# Designing a minibinder for a PqqD family peptide chaperone

The target is the HPr-rel-A system PqqD family peptide chaperone from Nitrosomonas sp.

Target sequence: MVEGFYPTQAHYSSFVEECWKTLNYGSLIIEEWDGEFTVFQPDAGKTHYLNEMSVQILIYIENNAPAALSTADICDYLVKKFQLQTDTAFPKQINKTLRRFDELGLVKQIS

Starting binder sequence: VPSEWEKLFDRVLSVVKDPGLRRILEAIRETIRSGRVSGEQIEELLEFVRGILEREERRLAEAQ

A model of the two together, with the target as the first chain:
């Protein structure tokens, strides 16, 4: 296998079409405590512990409102912000996080 | 008349000093007071608050 033949577009193809917006971000209470972030959703009556990368996903999506962000856009931001060395699994990991956030009512998939 | 869960908040807010964590604890208390969350949701929130209290009390005991 020749490494130069991996089509970069192909492993991002579905991730440029799925787009996300935050839900009720303005009502969330997010505070750092003991090296982690605590998130309280008053409307859902739920608490979560999130790491910094997960919180930065929420912040980045909210800061780009009213425009929705694709999974690919979020991945590109995180790679740059955290200076990550990533592989082909990274976009799938971020998609998994975003789907979990959707289940929790923190984000919504728009497309 | 304070309920058992109100006493929990009195205690945890007496030991927690971090302003952000205090803000979260006060918001949880108000959410429970609102009556808009189910008994299951209240139980989960109280377990979270008890966890905070236990960690803070352990931390204070170790500082002595």
């Amino acid at each position: 296998m020749v490494e130069g033949f991996y089509p970069t577009q192909a492993h991002y193809s579905s991730f440029v079409e799925e787009c996300w917006k935050t839900l009720n971000y303005g009502s969330l209470i997010i505070e750092e405590w003991d090296g982690e972030f605590t998130v309280f959703q008053p409307d859902a009556g739920k608490t979560h512990y999130l790491n910094e990368m997960s919180v930065q996903i929420l912040i980045y999506i909210e800061n780009n409102a009213p425009a929705a962000l694709s999974t690919a856009d979020i991945c590109d931001y995180l790679v740059k912000k955290f200076q990550l060395q990533t592989d082909t699994a990274f976009p799938k990991q971020i998609n998994k996080t975003l789907r979990r956030f959707d289940e929790l009512g923190l984000v919504k998939q728009i497309s | 008349v304070p309920s058992e869960w109100e006493k929990l908040f009195d205690r945890v807010l007496s030991v927690v000093k971090d302003p952000g964590l205090r803000r979260i604890l006060e918001a949880i208390r108000e959410t429970i007071r609102s009556g808009r969350v189910s008994g299951e949701q209240i139980e989960e929130l109280l377990e979270f608050v008890r966890g905070i209290l236990e960690r803070e009390e352990r931390r204070l005991a170790e500082a002595q």

All structures and binding outcomes here are computed predictions, with no affinity measurements behind them.

## Helices 2 and 3 against the target's strands

The first step combines D18->A, I24->L and R59->K in the binder. I24, in helix 2, rests on target I29, E31 and T38, while D18 in a loop grazes target E32 and R59 in helix 3 grazes target W33. The variant is predicted to bind better and becomes the parent sequence. A18 has no lasting contact, L24 lies against target I29 and T38, and K59 forms a salt bridge with target D34, although binder E56 now sits near that same negative charge. The new ion pair may help, but the mutations cannot be credited separately.

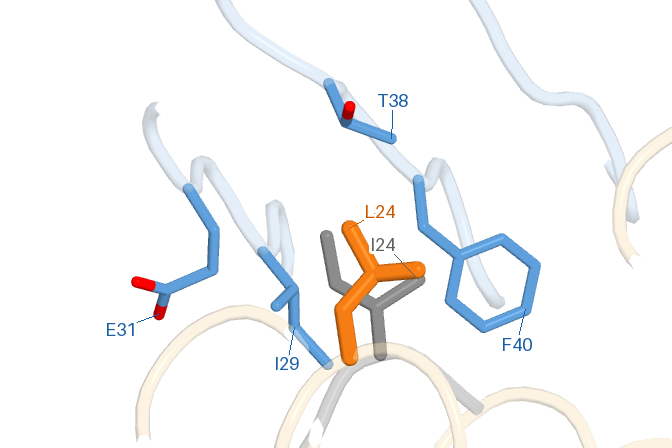
I24->L beside target I29, E31, T38 and F40, with the old side chain in gray, the new one in orange and target residues in blue. Each close-up shows one of several predicted models, with close polar atoms joined by dashes; the discussion ignores those that don't recur across predictions.

Next comes I52->L, in helix 3, where isoleucine leans on target W33. The mutation is predicted to be neutral, and the parent sequence keeps I52. Leucine meets the same tryptophan, suggesting that either hydrophobic shape can cover its ring.

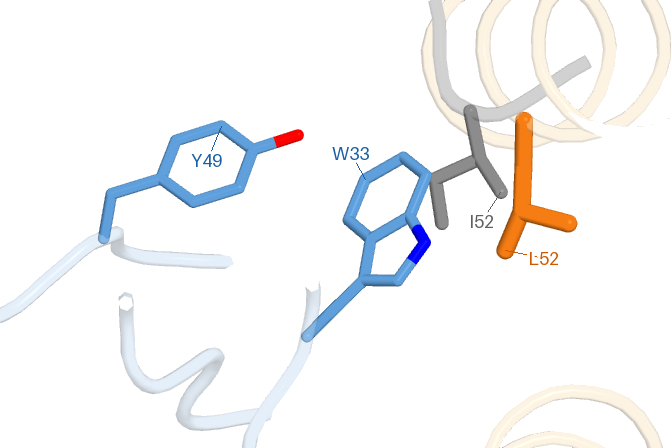
I52->L with target W33 and Y49.

The third step pairs A27->I with F48->R. Binder A27 touches target F40, and binder F48 lies across target T38, T47 and Y49. This variant ranks far lower and is dropped. It cannot be placed reliably on the target, so its contacts are unknown. Isoleucine may crowd a small space, or arginine may bring charge to a surface better suited to a ring.

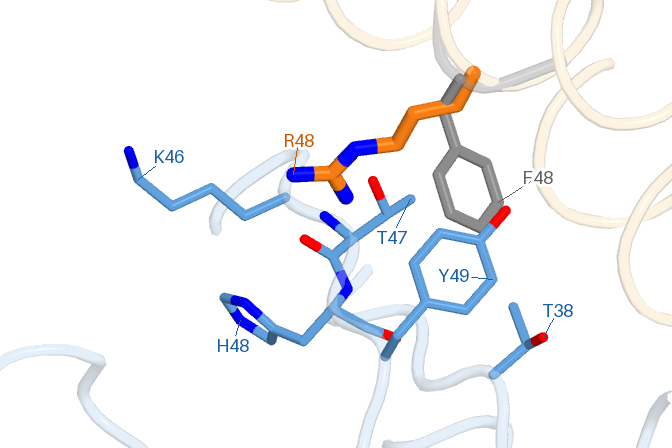
F48->R, with the variant laid onto the earlier design's pose, near target T38, T47 and Y49.

L60->A shortens a helix 3 residue that has no persistent contact with the target. Predicted binding is essentially unchanged, so L60 stays. Alanine makes no regular contact either, as expected for a position outside the interface.

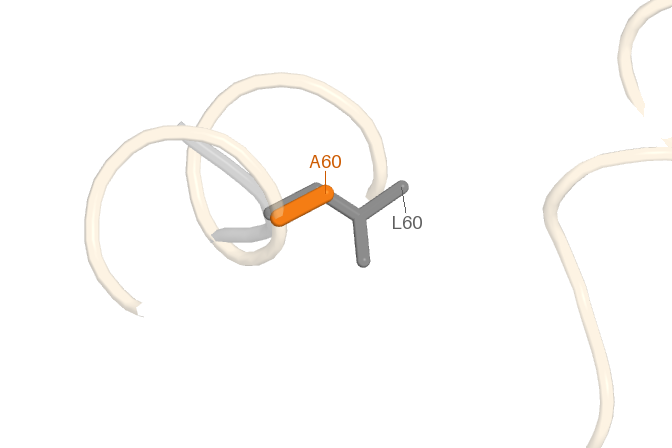
L60->A, with no target residue close enough to be drawn.

## Around target F40, W33 and D34

T31->H and K59->D are tried together. Binder T31 rests against target F40, and K59 holds the salt bridge to target D34. The pair is predicted to diminish binding and is not kept. The calculation finds no convincing arrangement for the complex. Aspartate would replace attraction to D34 with repulsion, which is a plausible cost, but the histidine may contribute too.

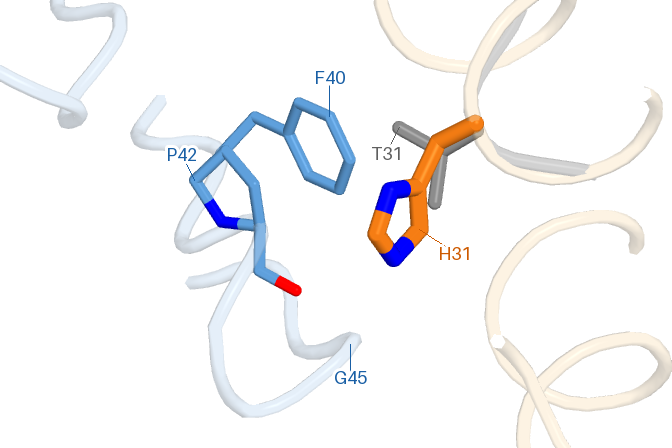
T31->H near target F40, P42 and G45.

L45->H alters a helix 3 leucine that sits against target F40 and G45. The calculation strongly disfavors it, and leucine remains. With no dependable model of the bound variant, we can only infer that a polar ring is a poor substitute for a hydrophobic chain beside F40.

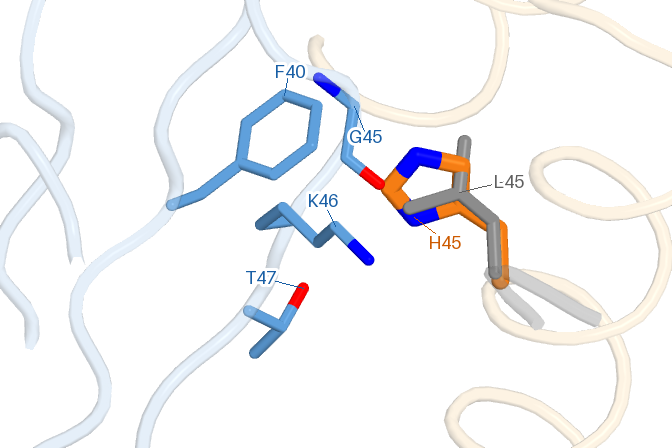
L45->H among target F40, G45, K46 and T47.

Binder R55 lies along target W33 and forms salt bridges with target D34 and E36; the next mutation is R55->V. It is predicted to boost binding greatly, giving a new parent sequence. Valine keeps the W33 contact without the salt bridges, and binder E56 is no longer close to target D34. Relief of that repulsion may help, as may a compact hydrophobic group against the tryptophan. Exposed salt bridges often contribute little, because water competes for both charges.

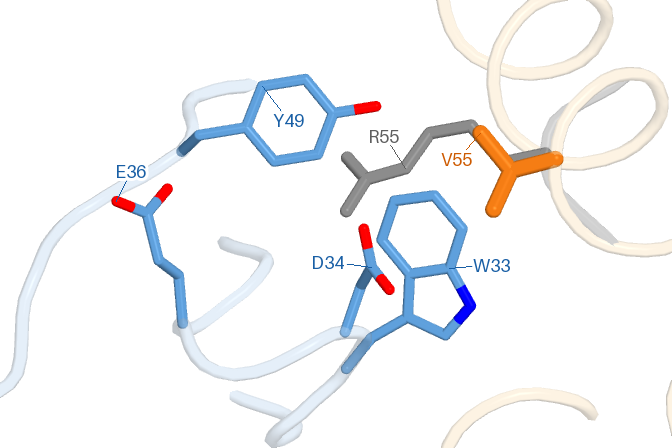
R55->V with target W33, D34, E36 and Y49.

## Helix 2 and the surface beside it

L24->F and A27->G enlarge one side chain and remove another. In the parent sequence, L24 touches target I29, E31, T38 and F40, and A27 touches F40 as well. The variant is predicted to bind much worse and is set aside. F24 retains those neighbors and adds target V39, while G27 only brushes I29 and F40. A wider reach need not mean a better fit: the ring may be too bulky, and glycine both gives up a methyl group and tends to destabilize helices.

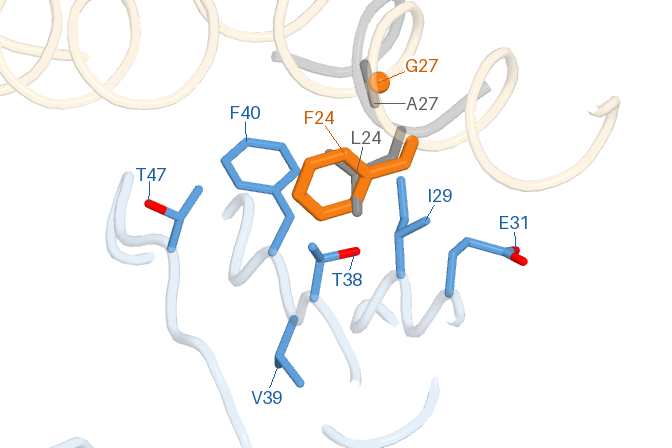
L24->F and A27->G near target I29, E31, T38, V39 and F40.

T31->H now appears alone, replacing the threonine that meets target F40. It ranks lower, and the parent sequence is unchanged. Histidine touches target F40 and P42, and binder L24 gains contact with target V39. These contacts do not explain why histidine fares worse in this sequence.

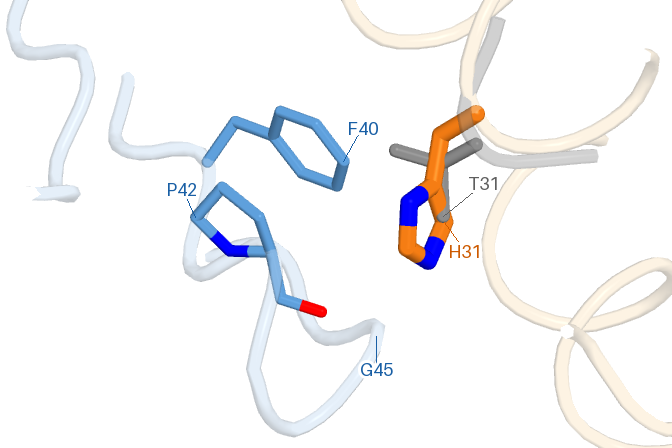
T31->H beside target F40, P42 and G45.

I28->F changes another helix 2 residue that presses on target F40. The mutation is predicted to be highly deleterious, so I28 is retained. The variant has no well-defined placement on the target. Two aromatic rings can stack well, but here there is probably too little room for the second.

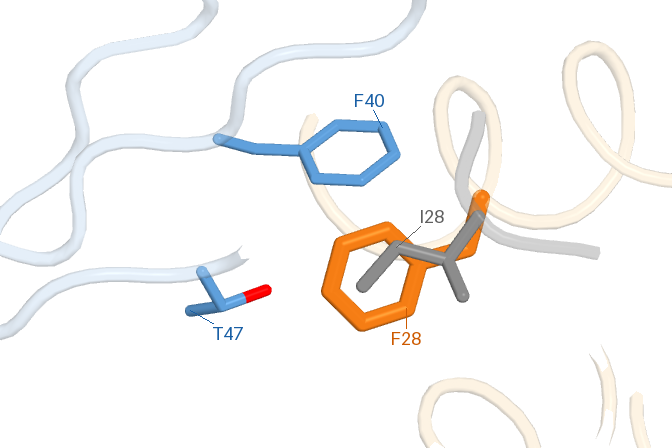
I28->F with target F40 and T47.

## The hydrophobic face of the two helices

The next step combines L45->K, at a binder residue touching target F40, with V55->R, at one touching target W33. It ranks far lower and is discarded, and the bound arrangement is uncertain. Restoring arginine undoes an earlier large gain. Lysine probably adds its own cost, since it would put a charge where even histidine was disfavored.

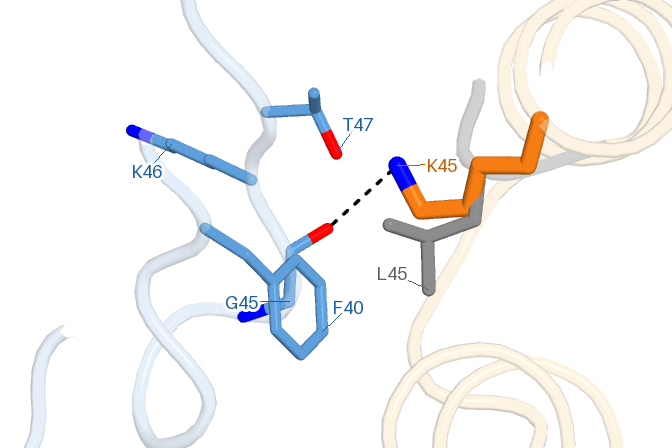
L45->K near target F40, G45, K46 and T47.

L24->I, I28->V and F48->M all exchange one hydrophobic residue for another. Binder L24 spans target I29, E31, T38 and F40, I28 meets F40, and F48 covers T38, T47 and Y49. Together the mutations are predicted to diminish binding sharply, and none is carried forward. No trustworthy complex emerges. Shape and volume seem to matter as well as hydrophobicity, although the loss cannot be assigned to one position.

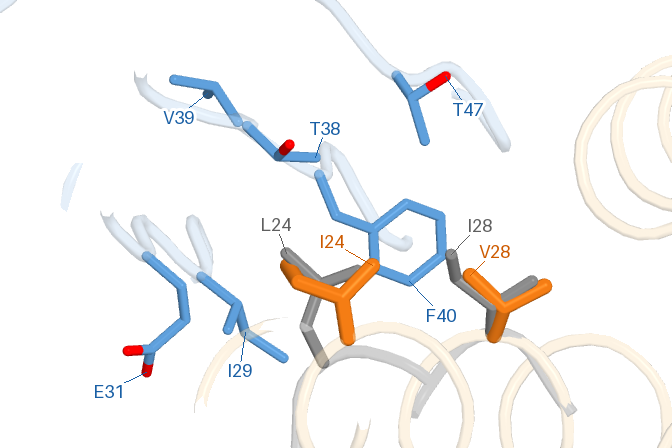
L24->I and I28->V near target I29, T38, F40 and T47.

R23->Y and I52->E act on opposite helices. Binder R23 has a salt bridge to target E31, and I52 lies on target W33. The combination is strongly disfavored by the calculation and is not adopted. Y23 touches target I29, while E52 stays against W33 and hydrogen-bonds to target Y49. Binder L25 comes into contact with W33, and V55 loses it. The missing ion pair, or a charge disturbing the hydrophobic cover of W33, could outweigh the new hydrogen bond.

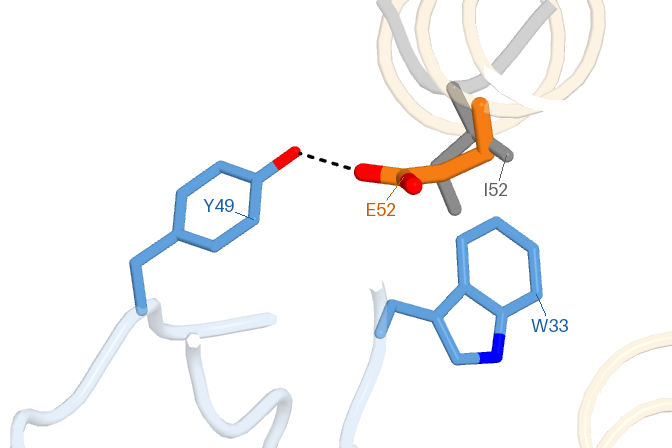
I52->E beside target W33 and Y49.

F48->A removes the binder ring that covers target T38, T47 and Y49. The variant is predicted to bind far worse, so phenylalanine stays. Of those partners alanine reaches only T47, while binder V55 picks up contact with target D34. This isolated mutation suggests that the broad ring is an anchor, and it fits the poor results of the variants containing R48 or M48.

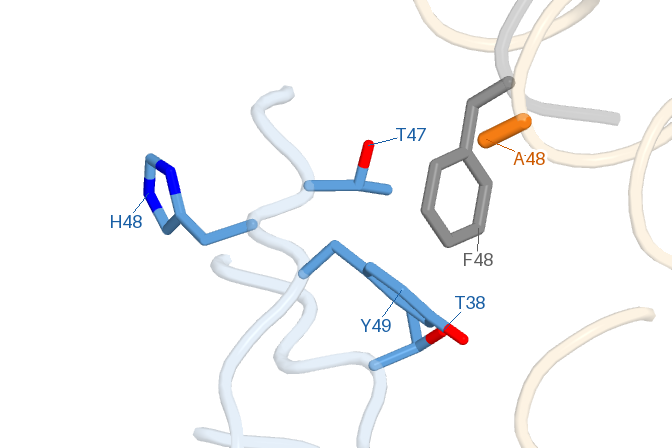
F48->A with target T38, T47, H48 and Y49.

## The binder loop and the rim of the interface

V37->Y and G51->N change residues at the margins. V37, in the loop between helices 2 and 3, only skims target G45, and G51 in helix 3 just reaches target W33. The pair is predicted to be beneficial, and both enter the parent sequence. Y37 rests on target A44 and G45 and hydrogen-bonds to the backbone of P42, D43 and G45. N51 hydrogen-bonds to target Y49, while binder Q41 loses its bond to the backbone of target A44. Either larger side chain may help by engaging polar groups its predecessor could not.

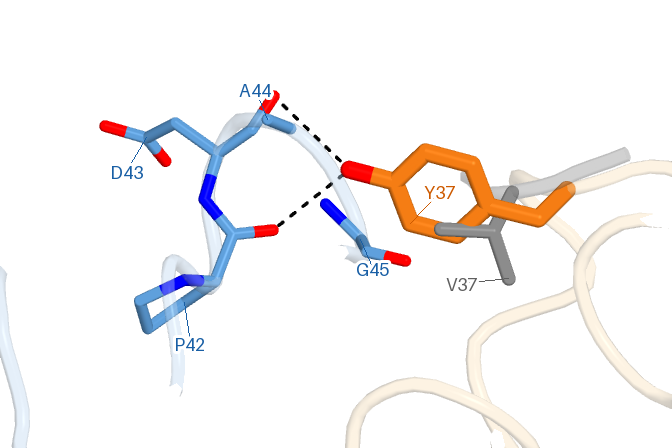
V37->Y near target P42, D43, A44 and G45.

With Y37 and N51 present, T31->H again replaces the threonine against target F40. It ranks higher and is carried forward. H31 touches target F40 and P42, as it did before, but its surroundings respond differently. Binder R36 gains a salt bridge to target D43, and Q41 recovers its bond to the A44 backbone, while Y37 gives up its bond to D43 and its contact with A44. The benefit probably depends on this loop rearrangement, which shows why a mutation must be judged within its particular sequence.

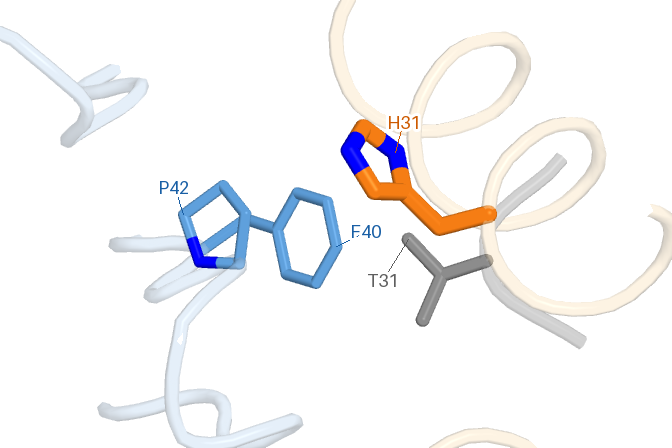
T31->H with target F40 and P42.

A27->W puts the largest side chain where binder alanine meets target F40. It is predicted to diminish binding, and A27 is kept. Tryptophan makes only glancing contact with F40, so its bulk apparently finds no useful place. Variants with isoleucine or glycine here also ranked lower, though each carried another mutation.

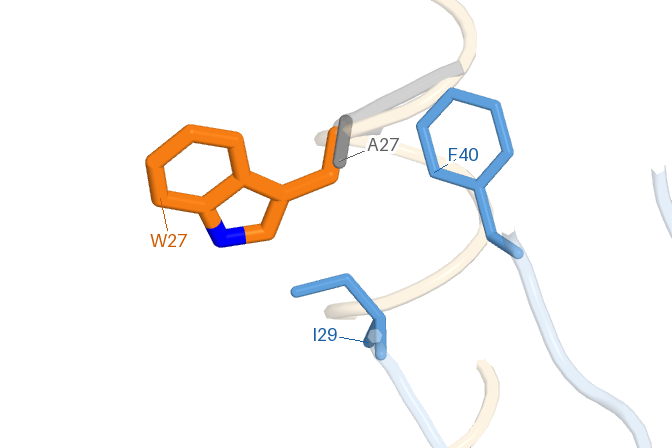
A27->W beside target I29 and F40.

## What the target asks of a binder

The best design carries D18->A, I24->L, T31->H, V37->Y, G51->N, R55->V and R59->K. It ranks far higher than the starting binder, and its interface is predicted with confidence.

Final binder sequence: VPSEWEKLFDRVLSVVKAPGLRRLLEAIREHIRSGRYSGEQIEELLEFVRNILEVEERKLAEAQ

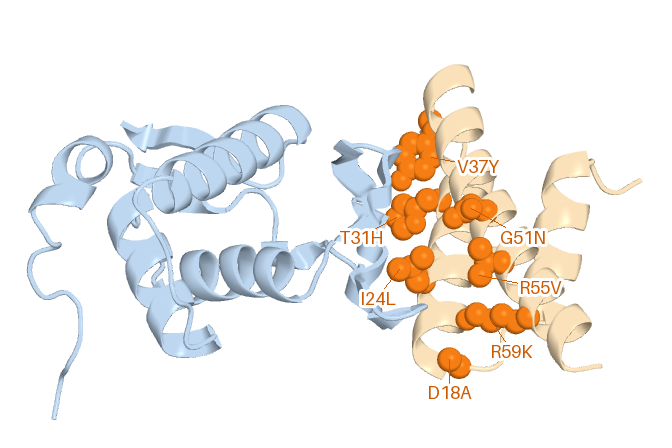
The whole final complex, with the target in pale blue, the binder in pale orange and side chains that differ from the start as orange spheres.

The predictions favor a closely fitted hydrophobic surface over the target's strands. Binder L24, A27, I28 and L45 surround target F40, with a small side chain at 27 and aliphatic ones at the others. Binder position 48 favors a broad aromatic ring across target T38, T47 and Y49. Target W33 is covered by binder L21, I52 and V55, with leucine equally acceptable at 52 and valine much preferred to arginine at 55.

At the rim, the favored design pairs binder R23, R36, E44 and K59 with target E31, D43, K46 and D34, respectively, though none of these pairs was tested alone. Binder Y37 and Q41 hydrogen-bond to the target backbone, N51 to target Y49 and E56 to target W33. Histidine at binder position 31 is favored only once Y37 and N51 are present.

The predictions argue against large rings at binder positions 27 and 28, a polar or charged residue at 45, and loss of the ring at 48. Less directly, they caution against acidic residues at 52 and 59. Throughout, they favor side chains that fit their surroundings over those that merely add contacts.